# Reading a Binder's Grip on NodN, One Replacement at a Time

## The surface being covered

The target is nodulation protein NodN from Alphaproteobacteria, and the sequence used here may be only one domain of it. The binder is a small helical protein that covers a patch made of three neighboring pieces. The first is the start of a target helix, with Trp45, Ile46 and His47. The second is the loop of Ser57, Pro58 and Phe59, which follows a helix ending in Lys55 and Glu56. The third is another loop, running from Phe100 to Pro103. The patch is mostly greasy and aromatic, with charged residues at its edges.

Target sequence: MKTPKGYSTATLGDHVGHDFGTTDPITVGQDMIDGFADITGDHQWIHIDVERAKKESPFGGPIAHGFLTLSLLAAAVGDAGIVPTDAKGVVNYGIDKVRFLNPVPAGAAVVSNFRLTSVEDKGKGRQLLRLAAETRLDDTGEPAIVGEVLALVIG

Starting binder sequence: RTFAERYSLEERLEMMIGSLEGMIKDASEDDAAQIRKLRDAARVFLAKVKAGTATDDDRLAYVETFRDVMKAVSPEASAELYQLWLFYDGYGNN

Predicted structure:
Amino acid sequence: MKTPKGYSTATLGDHVGHDFGTTDPITVGQDMIDGFADITGDHQWIHIDVERAKKESPFGGPIAHGFLTLSLLAAAVGDAGIVPTDAKGVVNYGIDKVRFLNPVPAGAAVVSNFRLTSVEDKGKGRQLLRLAAETRLDDTGEPAIVGEVLALVIG
Amino acid sequence: RTFAERYSLEERLEMMIGSLEGMIKDASEDDAAQIRKLRDAARVFLAKVKAGTATDDDRLAYVETFRDVMKAVSPEASAELYQLWLFYDGYGNN
Repeated sequence: MKTPKGYSTATLGDHVGHDFGTTDPITVGQDMIDGFADITGDHQWIHIDVERAKKESPFGGPIAHGFLTLSLLAAAVGDAGIVPTDAKGVVNYGIDKVRFLNPVPAGAAVVSNFRLTSVEDKGKGRQLLRLAAETRLDDTGEPAIVGEVLALVIG
Repeated sequence: RTFAERYSLEERLEMMIGSLEGMIKDASEDDAAQIRKLRDAARVFLAKVKAGTATDDDRLAYVETFRDVMKAVSPEASAELYQLWLFYDGYGNN
């Protein structure tokens, strides 16, 4: 991931259009999927019933919950160098225009990328970053999720 | 209740075929050609389901065709097919 030169809470708007690059891959294993199912209560067969998913789905096995993949995308903002080091903090403000494009098979690795598309001053030291965001399968390059992540930078 | 809990396999296939016909109307010529292959495979499988003669191999042939068509169409059409499958057979199928 690539932080712009001179990137600070004072200069965020100067960097609209910046491409932060691609994250390190994260393997979405069956244990992670089962854990997400347990936490959320979403135990639908396509995610957790390994033998049925192998036999009865067009995906060759279980797939991650779409919201697990979305949660990983949102979490990647913290590792992407998007929050300038002089900020006091960052809050997840929201998401926009999310589309689930391809399944993430159990055991696949995913990578994410972000581009800063706008900065809005919300007053009182708060600035809203809008990030064009994508998660894709590391091995094929196929997009799993596209959308926008809204990060409120404090400081 | 999930979609699969409300509707039989026969009914879900009929609804899927209707959705695929809607996609064909709006699709590019190249995508429509591929989606017709899937619709035709769904019709073949449906006929066997109605006749009480459908086998596991028939189901697998339909699933394989679904997978192949998803890979062959544009990204936009592929995403729509993915969501249709989840609706009729995935999310809606507990």

Two binder helices do the gripping. On helix 3, Asp56 forms a salt bridge with the target's Lys55, Val63 and Arg67 lie against its Pro58, and Met70 meets its Phe59. On helix 4, Ala79 sits on the target's Leu101, Tyr82 spans Phe59 and the Phe100 loop, the side chain of Gln83 hydrogen-bonds to the backbone of Phe100, and Trp85 covers Trp45, Ile46, Ser57, Pro58 and Phe59.

The structures and binding effects described below are plausible, but all of them are computed and none has been measured. Each round alters the best design so far, called the baseline.

## The end of helix 4 and the middle of both helices

How does Y91S, near the end of the binder's helix 4, change affinity for the target? It probably leaves it about the same, so the baseline stays. Tyr91 makes only slight contact with the target's Gln44 and His47, and Ser91 rests against Gln44 instead. Serine is far smaller than tyrosine, but with so little contact at stake, there is perhaps not much to lose.

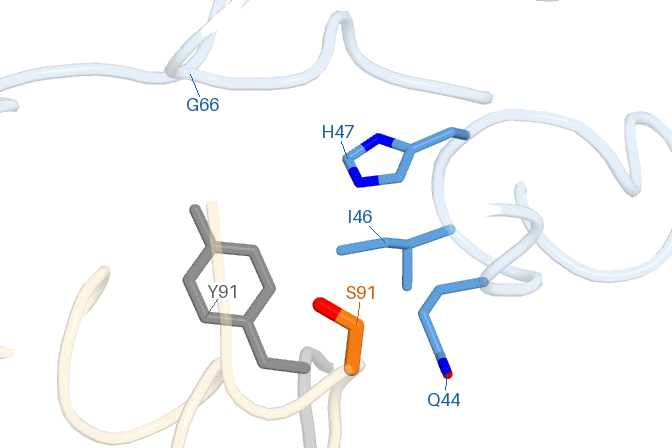
Close-up of Y91S, with the old side chain in gray, the new one in orange and the target's Gln44, Ile46, His47 and Gly66 in blue. The close-ups each come from a single predicted structure, whose polar contacts are dashed; the text counts only contacts that most of the models share.

Suppose R59D + A79M were introduced into the binder, one replacement on helix 3 and one on helix 4. What would happen to its binding? It would probably weaken, and the baseline is kept. Arg59 lightly touches the target's Lys55 and Glu56, while Ala79 sits on its Leu101. The model settles on no reliable placement for the variant, so its new contacts can't be read. One possible reason is that methionine is too large for the space alanine fills, but the pair was tried together and the blame can't be divided.

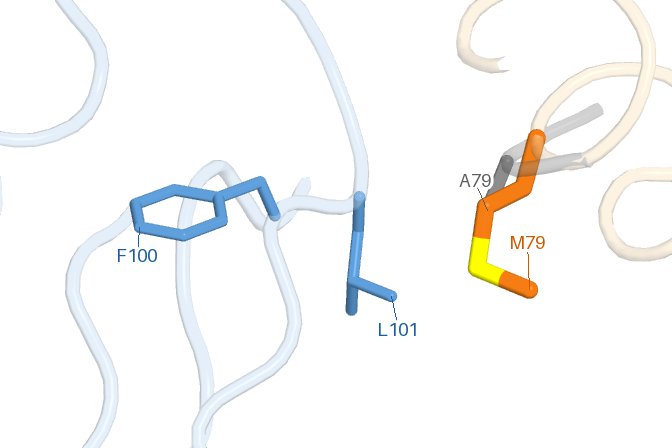
Close-up of A79M beside the target's Phe100 and Leu101.

Is binding impaired by Y91H + N93M, at the end of helix 4 and in the loop after it? No, it is predicted to hold at about the same level, and neither replacement is carried forward. His91 gains a hydrogen bond to the target's Gln44 and also lies against Ile46. Met93 gives up the faint touch that Asn93 had with Trp45 and Arg52. Elsewhere, the binder's Arg59 and Leu60 pick up contacts with Glu56 and Lys55, but Asp56 loses its salt bridge with Lys55. Gains and losses may roughly cancel.

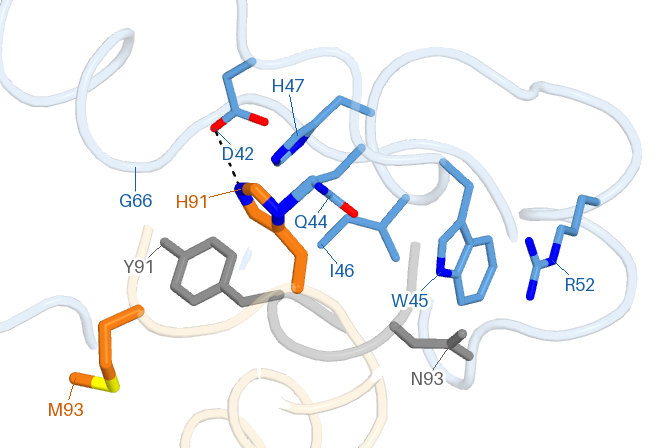
Close-up of Y91H and N93M near the target's Asp42, Gln44, Trp45, Ile46, His47, Arg52 and Gly66.

Is the R67K + D89F + G92A variant worse at binding the target than the baseline? No, it is predicted to be better, and all three replacements enter the new baseline. Lys67, on helix 3, stays against the target's Pro58 just as Arg67 did. Phe89, on helix 4, touches Trp45 as lightly as Asp89 had, and position 92, in the loop beyond, has no steady contact either way. The one visible gain is Arg59 settling against Glu56, its opposite in charge. That is a thin explanation for the improvement, and the trio can't be separated.

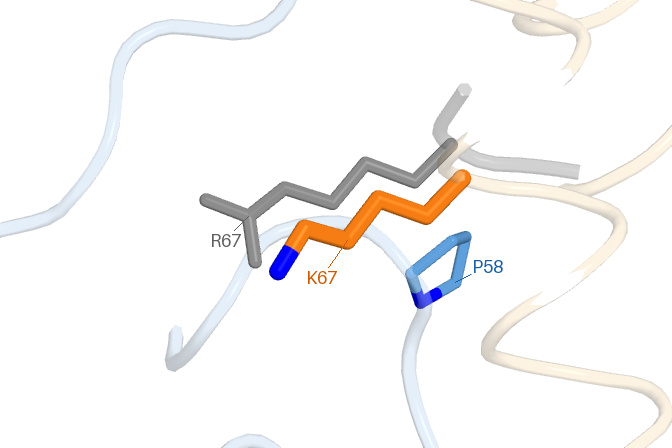
Close-up of R67K at the target's Pro58.

## Around the target's Trp45 and Ile46

Is the binding of the binder to the target lower or higher after R59Y + L86Y + Y91I? Lower, by a wide margin in the prediction, so the baseline stands. In that baseline, Arg59 lies against the target's Glu56, Leu86 of helix 4 covers Ile46, and Tyr91 now rests on Gln44 and Ile46. The variant has no dependable modeled position. Tyrosine is bulkier and more polar than leucine, which may suit the greasy spot by Ile46 poorly, though any of the three could be at fault.

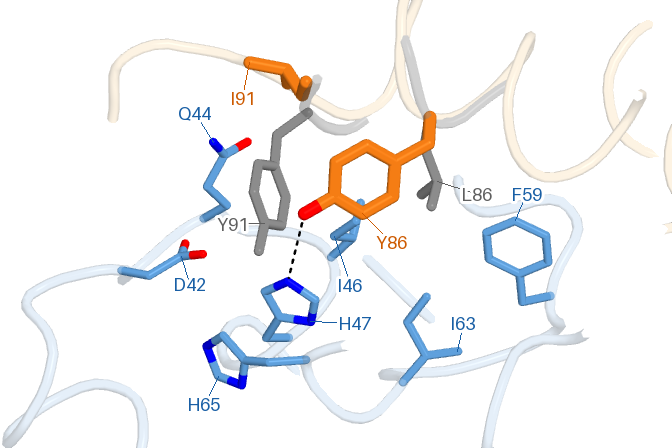
Close-up of Y91I and L86Y near the target's Asp42, Gln44, Ile46, His47, Phe59, Ile63 and His65.

How does E5Q + W85F change affinity for the target? It probably raises it, and both replacements join the baseline. Residue 5, in a loop near the start of the binder, grazes the target's Gln44 before and after. On helix 4, Trp85 lies on Pro58 and Phe59, and Phe85 covers both and Trp45 as well. Phenylalanine keeps an aromatic face in a smaller side chain, which may fit this corner more neatly. Leu60 also moves onto Glu56 as Arg59 leaves it. The pair arrived together, so the credit is shared.

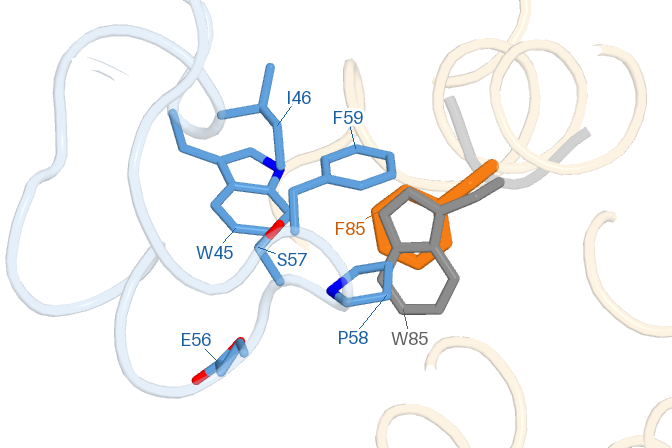
Close-up of W85F near the target's Trp45, Ile46, Glu56, Ser57, Pro58 and Phe59.

Suppose S78R + L86V were introduced into the binder, both on helix 4. What would happen to its binding? It would likely improve, and the baseline takes up both. Ser78 has no steady partner, whereas Arg78 forms a salt bridge with the target's Glu142, a natural match of opposite charges that may well help. Val86 is smaller than Leu86, yet it touches Phe59 as well as Ile46. Tyr91, unaltered, gains a hydrogen bond to Asp42. Nothing here shows which replacement matters more.

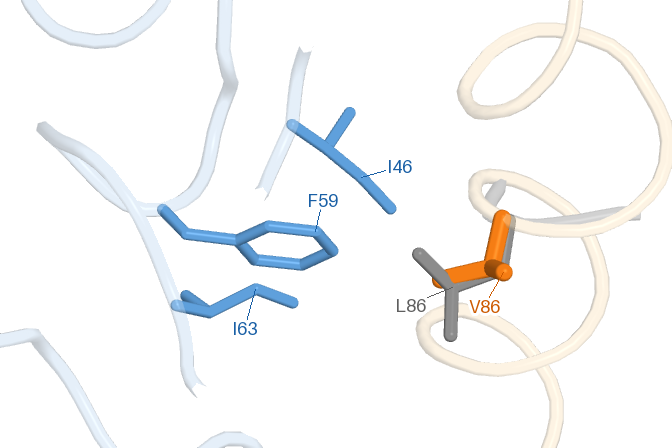
Close-up of L86V near the target's Ile46, Phe59 and Ile63.

Is binding impaired by L60V + F89L + G90P? Yes, and severely, according to the prediction, so the baseline is unchanged. Leu60, on helix 3, loses its hold on the target's Lys55 and Glu56 when shortened to valine. On helix 4, the backbones of Phe89 and Gly90 both hydrogen-bond to Trp45, and both bonds vanish, although Leu89 does rest on Gln44 and Ile46. The salt bridge from Arg78 to Glu142 goes too. Proline's ring stiffens the backbone, which could be part of the trouble.

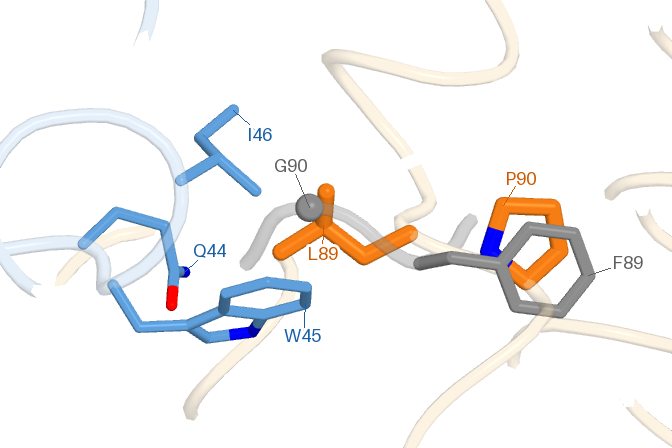
Close-up of F89L and G90P near the target's Gln44, Trp45 and Ile46.

## From the chain ends to the center of helix 4

Is the R1Q + F66V + N93L variant worse at binding the target than the baseline? Yes, it is predicted to be much worse, and the baseline remains. Arg1, at the loose start of the chain, has no steady contact to lose. Phe66, on helix 3, lies against the target's Pro58, and the backbone of Asn93 hydrogen-bonds to Arg52. No trustworthy arrangement is modeled for the variant. Valine is much smaller than phenylalanine and probably covers less of Pro58, but the round doesn't isolate that effect.

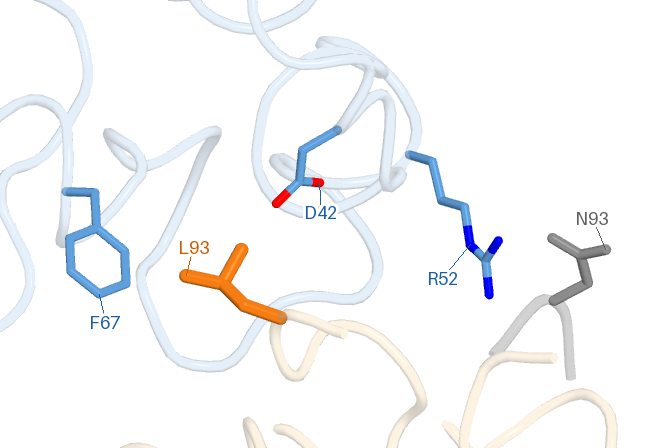
Close-up of N93L, laid onto the earlier design's pose, near the target's Asp42, Arg52 and Phe67.

Is the binding of the binder to the target lower or higher after Q5L + G90Q? Far lower, the prediction says, and the baseline holds. Leu5 drops the faint touch on the target's Gln44. Gln90 looks busy: it keeps the backbone hydrogen bond to Trp45 and adds contact with Gln44 and Ile46. Meanwhile Tyr91 loses Asp42 and Val63 loses Ser57. Perhaps the side chain that glycine lacks pushes its neighbors out of place, so that new contacts cost older ones.

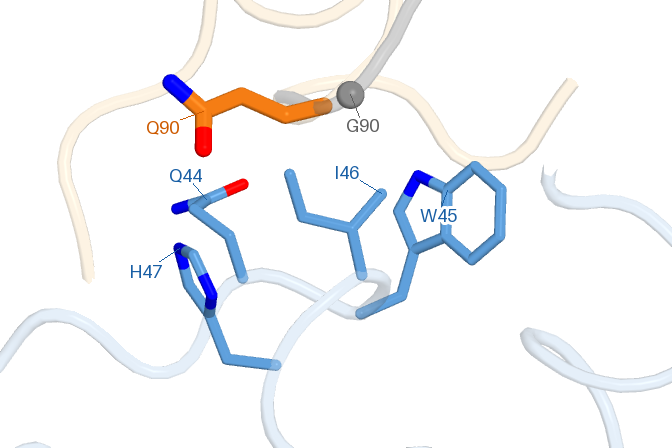
Close-up of G90Q near the target's Gln44, Trp45, Ile46 and His47.

How does A79Q + F85D + Y91D, all on helix 4, change affinity for the target? It probably lowers it drastically, so none of the three is kept. Ala79 sits on the target's Leu101, Phe85 covers Trp45, Pro58 and Phe59, and Tyr91 hydrogen-bonds to Asp42 and His47 while lying on Gln44 and Ile46. The variant's own contacts can't be trusted. Placing a charged aspartate where Phe85 meets greasy and aromatic residues is a likely problem, though not a proven sole cause.

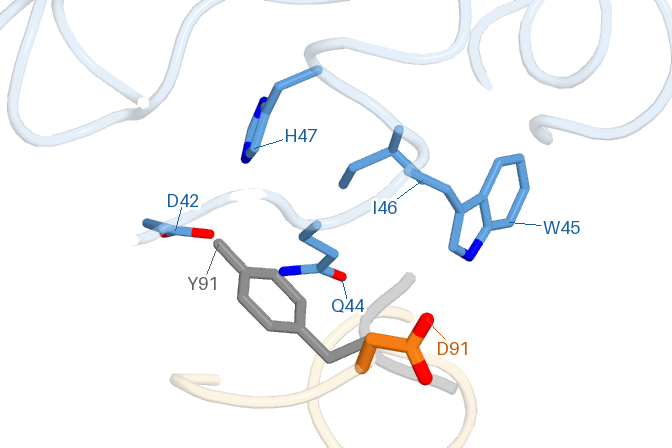
Close-up of Y91D near the target's Asp42, Gln44, Trp45, Ile46 and His47.

## Facing the target's Pro58 and Phe59

Suppose M70F + A79I were introduced into the binder. What would happen to its binding? It would probably weaken greatly, and the baseline stays. The direct contacts look healthy: Phe70, on helix 3, keeps the target's Phe59 and adds Pro103, and Ile79, on helix 4, still sits on Leu101. The losses lie elsewhere, as Val63 leaves Ser57, Val86 leaves Phe59 and Tyr91 loses its hydrogen bond to Asp42. The added bulk may force the helices to shift, but the two replacements can't be told apart.

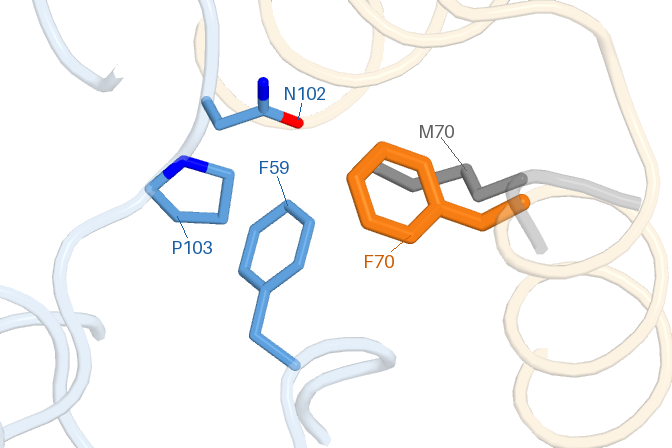
Close-up of M70F near the target's Phe59, Asn102 and Pro103.

Is binding impaired by L60F + F66I + Y91E? Yes, heavily, in the prediction, and the baseline is retained. Leu60 rests on the target's Lys55 and Glu56, Phe66 on Pro58, and Tyr91 on the Asp42 to His47 stretch. The model gives no firm position for the variant. Glutamate carries the same negative charge as the target's Asp42, so repulsion there is one plausible contributor among three.

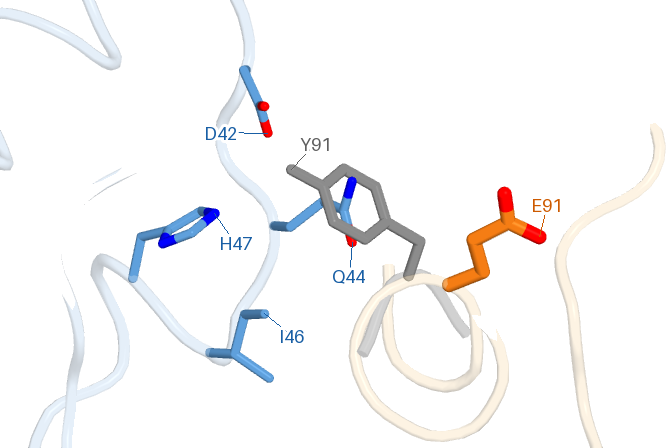
Close-up of Y91E near the target's Asp42, Gln44, Ile46 and His47.

Is the G90F variant worse at binding the target than the baseline? Yes, it is predicted to be far worse, and the baseline keeps its glycine. Here a single replacement carries the whole effect. The backbone of Gly90 hydrogen-bonds to the target's Trp45, and with phenylalanine in its place no reliable pose emerges. Glycine has no side chain, so the likely difficulty is finding room for a large ring so close to the target.

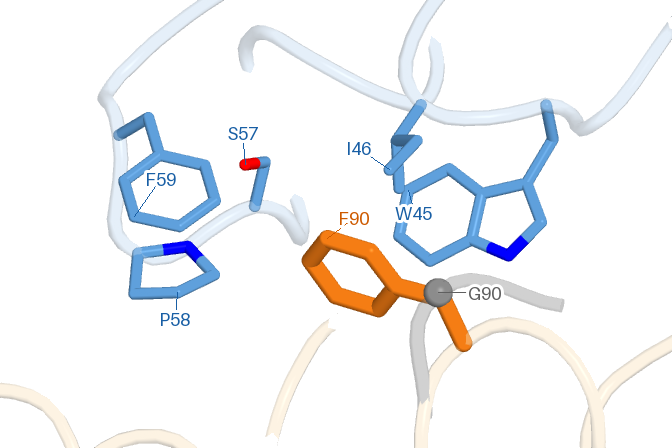
Close-up of G90F near the target's Trp45, Ile46, Ser57, Pro58 and Phe59.

Is the binding of the binder to the target lower or higher after M70L? Higher, the prediction says, and Leu70 enters the baseline. This replacement also stands alone, so the gain is its own. Met70 touches the target's Phe59, and Leu70 touches both Phe59 and Pro58. Leucine is as greasy as this spot seems to need, and its compact, branched shape may fill it better. Leu60 gives up Lys55 but keeps Glu56.

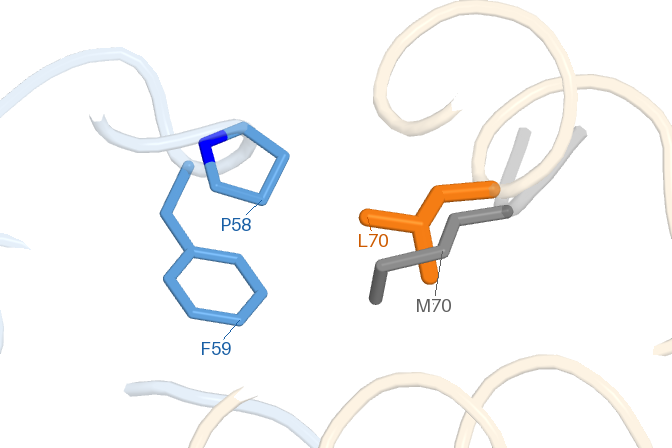
Close-up of M70L at the target's Pro58 and Phe59.

## Helix 4 and its tail, and helix 3 at Pro58

How does F85L + A92Y change affinity for the target? It probably lowers it by a large amount, leaving the baseline as it was. Phe85 covers the target's Trp45, Pro58 and Phe59, and the backbone of Ala92, in the loop after helix 4, hydrogen-bonds to Trp45. No dependable contacts can be read for the variant. Leucine is greasy but not aromatic, which may matter beside Trp45 and Phe59, although the much larger Tyr92 could be just as harmful.

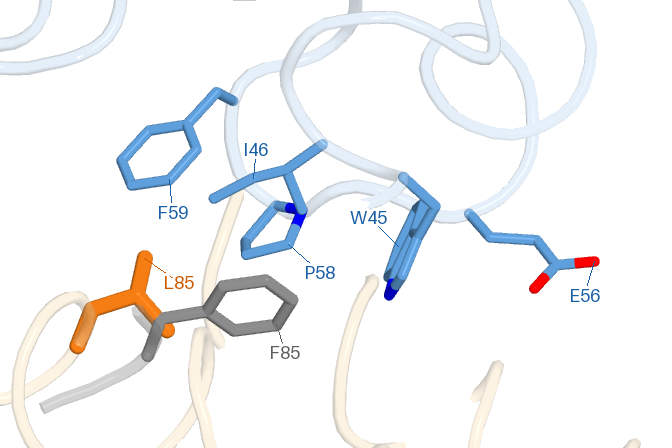
Close-up of F85L near the target's Trp45, Ile46, Glu56, Pro58 and Phe59.

Suppose K67W were introduced into the binder on helix 3. What would happen to its binding? It would probably weaken severely, and Lys67 stays in the baseline. With only one replacement, the predicted loss belongs to it. Lys67 lies along the target's Pro58, but the tryptophan variant finds no settled placement. A wide, rigid ring system is likely harder to accommodate here than a slender, flexible chain.

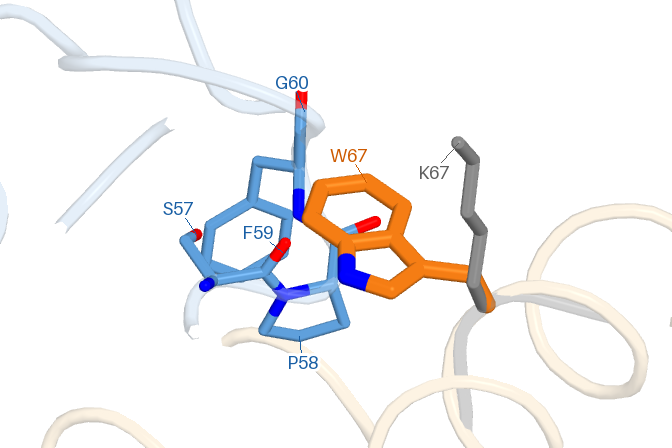
Close-up of K67W, laid onto the earlier design's pose, near the target's Ser57, Pro58, Phe59 and Gly60.

Is binding impaired by F85L + F89L + N94L? Yes, very much so, by the prediction, and the baseline is untouched. Phe85 has its broad contact with the target's Trp45, Pro58 and Phe59, the backbone of Phe89 hydrogen-bonds to Trp45, and Asn94, at the very end of the chain, only brushes Arg52. The variant's pose is again uncertain. Two aromatic rings are lost at once, which may leave this aromatic corner poorly matched, but the three effects can't be separated.

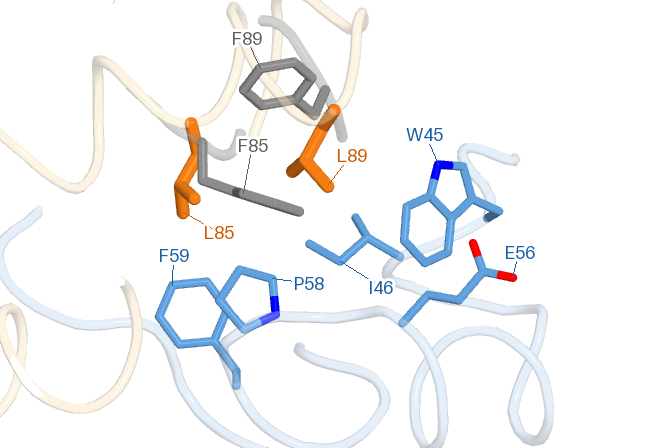
Close-up of F85L and F89L near the target's Trp45, Ile46, Glu56, Pro58 and Phe59.

The last baseline is therefore the best design overall. It carries E5Q, R67K, M70L, S78R, W85F, L86V, D89F and G92A, and is predicted to bind far better than the starting design.

Final binder sequence: RTFAQRYSLEERLEMMIGSLEGMIKDASEDDAAQIRKLRDAARVFLAKVKAGTATDDDRLAYVETFKDVLKAVSPEARAELYQLFVFYFGYANN

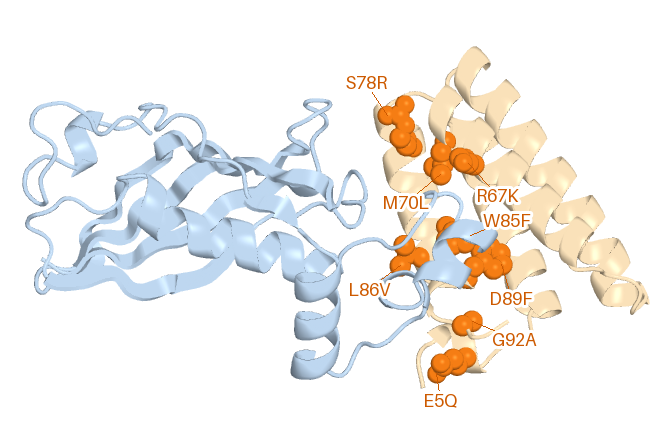
The whole final complex, with the target in pale blue, the binder in pale orange and the side chains that differ from the start as orange spheres.

## What this target wants from a binder

The predictions favor a greasy, closely fitted center. The clearest lesson is at position 70, where leucine alone improves on methionine against the target's Pro58 and Phe59. At 85, phenylalanine arrives in a favorable pair, while leucine and aspartate appear only in losing combinations. Val86 suits Ile46 and Phe59, and Leu60 and Phe66 are best left alone, since every combination altering them fares far worse.

Size limits matter as much. Gly90 should stay glycine: phenylalanine alone is very harmful there, and proline and glutamine appear in poor combinations. Ala79, on Leu101, is probably similar, as each combination enlarging it loses. Position 67 accepts a long, flexible, positively charged chain beside Pro58 but not tryptophan.

At the edges, polarity and charge have their place. An arginine at 78 can pair with Glu142, and Tyr82 and Gln83 hold the Phe100 loop throughout the final interface. Tyr91 tolerates change early on, when its contacts are slight. Once it bonds to Asp42 and His47, combinations that put an acid there do badly, so keeping the tyrosine is the safer choice. The backbone hydrogen bonds from residues 89, 90 and 92 to Trp45, and from 93 to Arg52, also deserve protection. What the predictions advise against is extra bulk in tight places, acids facing Asp42 or the aromatic patch, and judging a replacement by its new contacts without checking what its neighbors lose.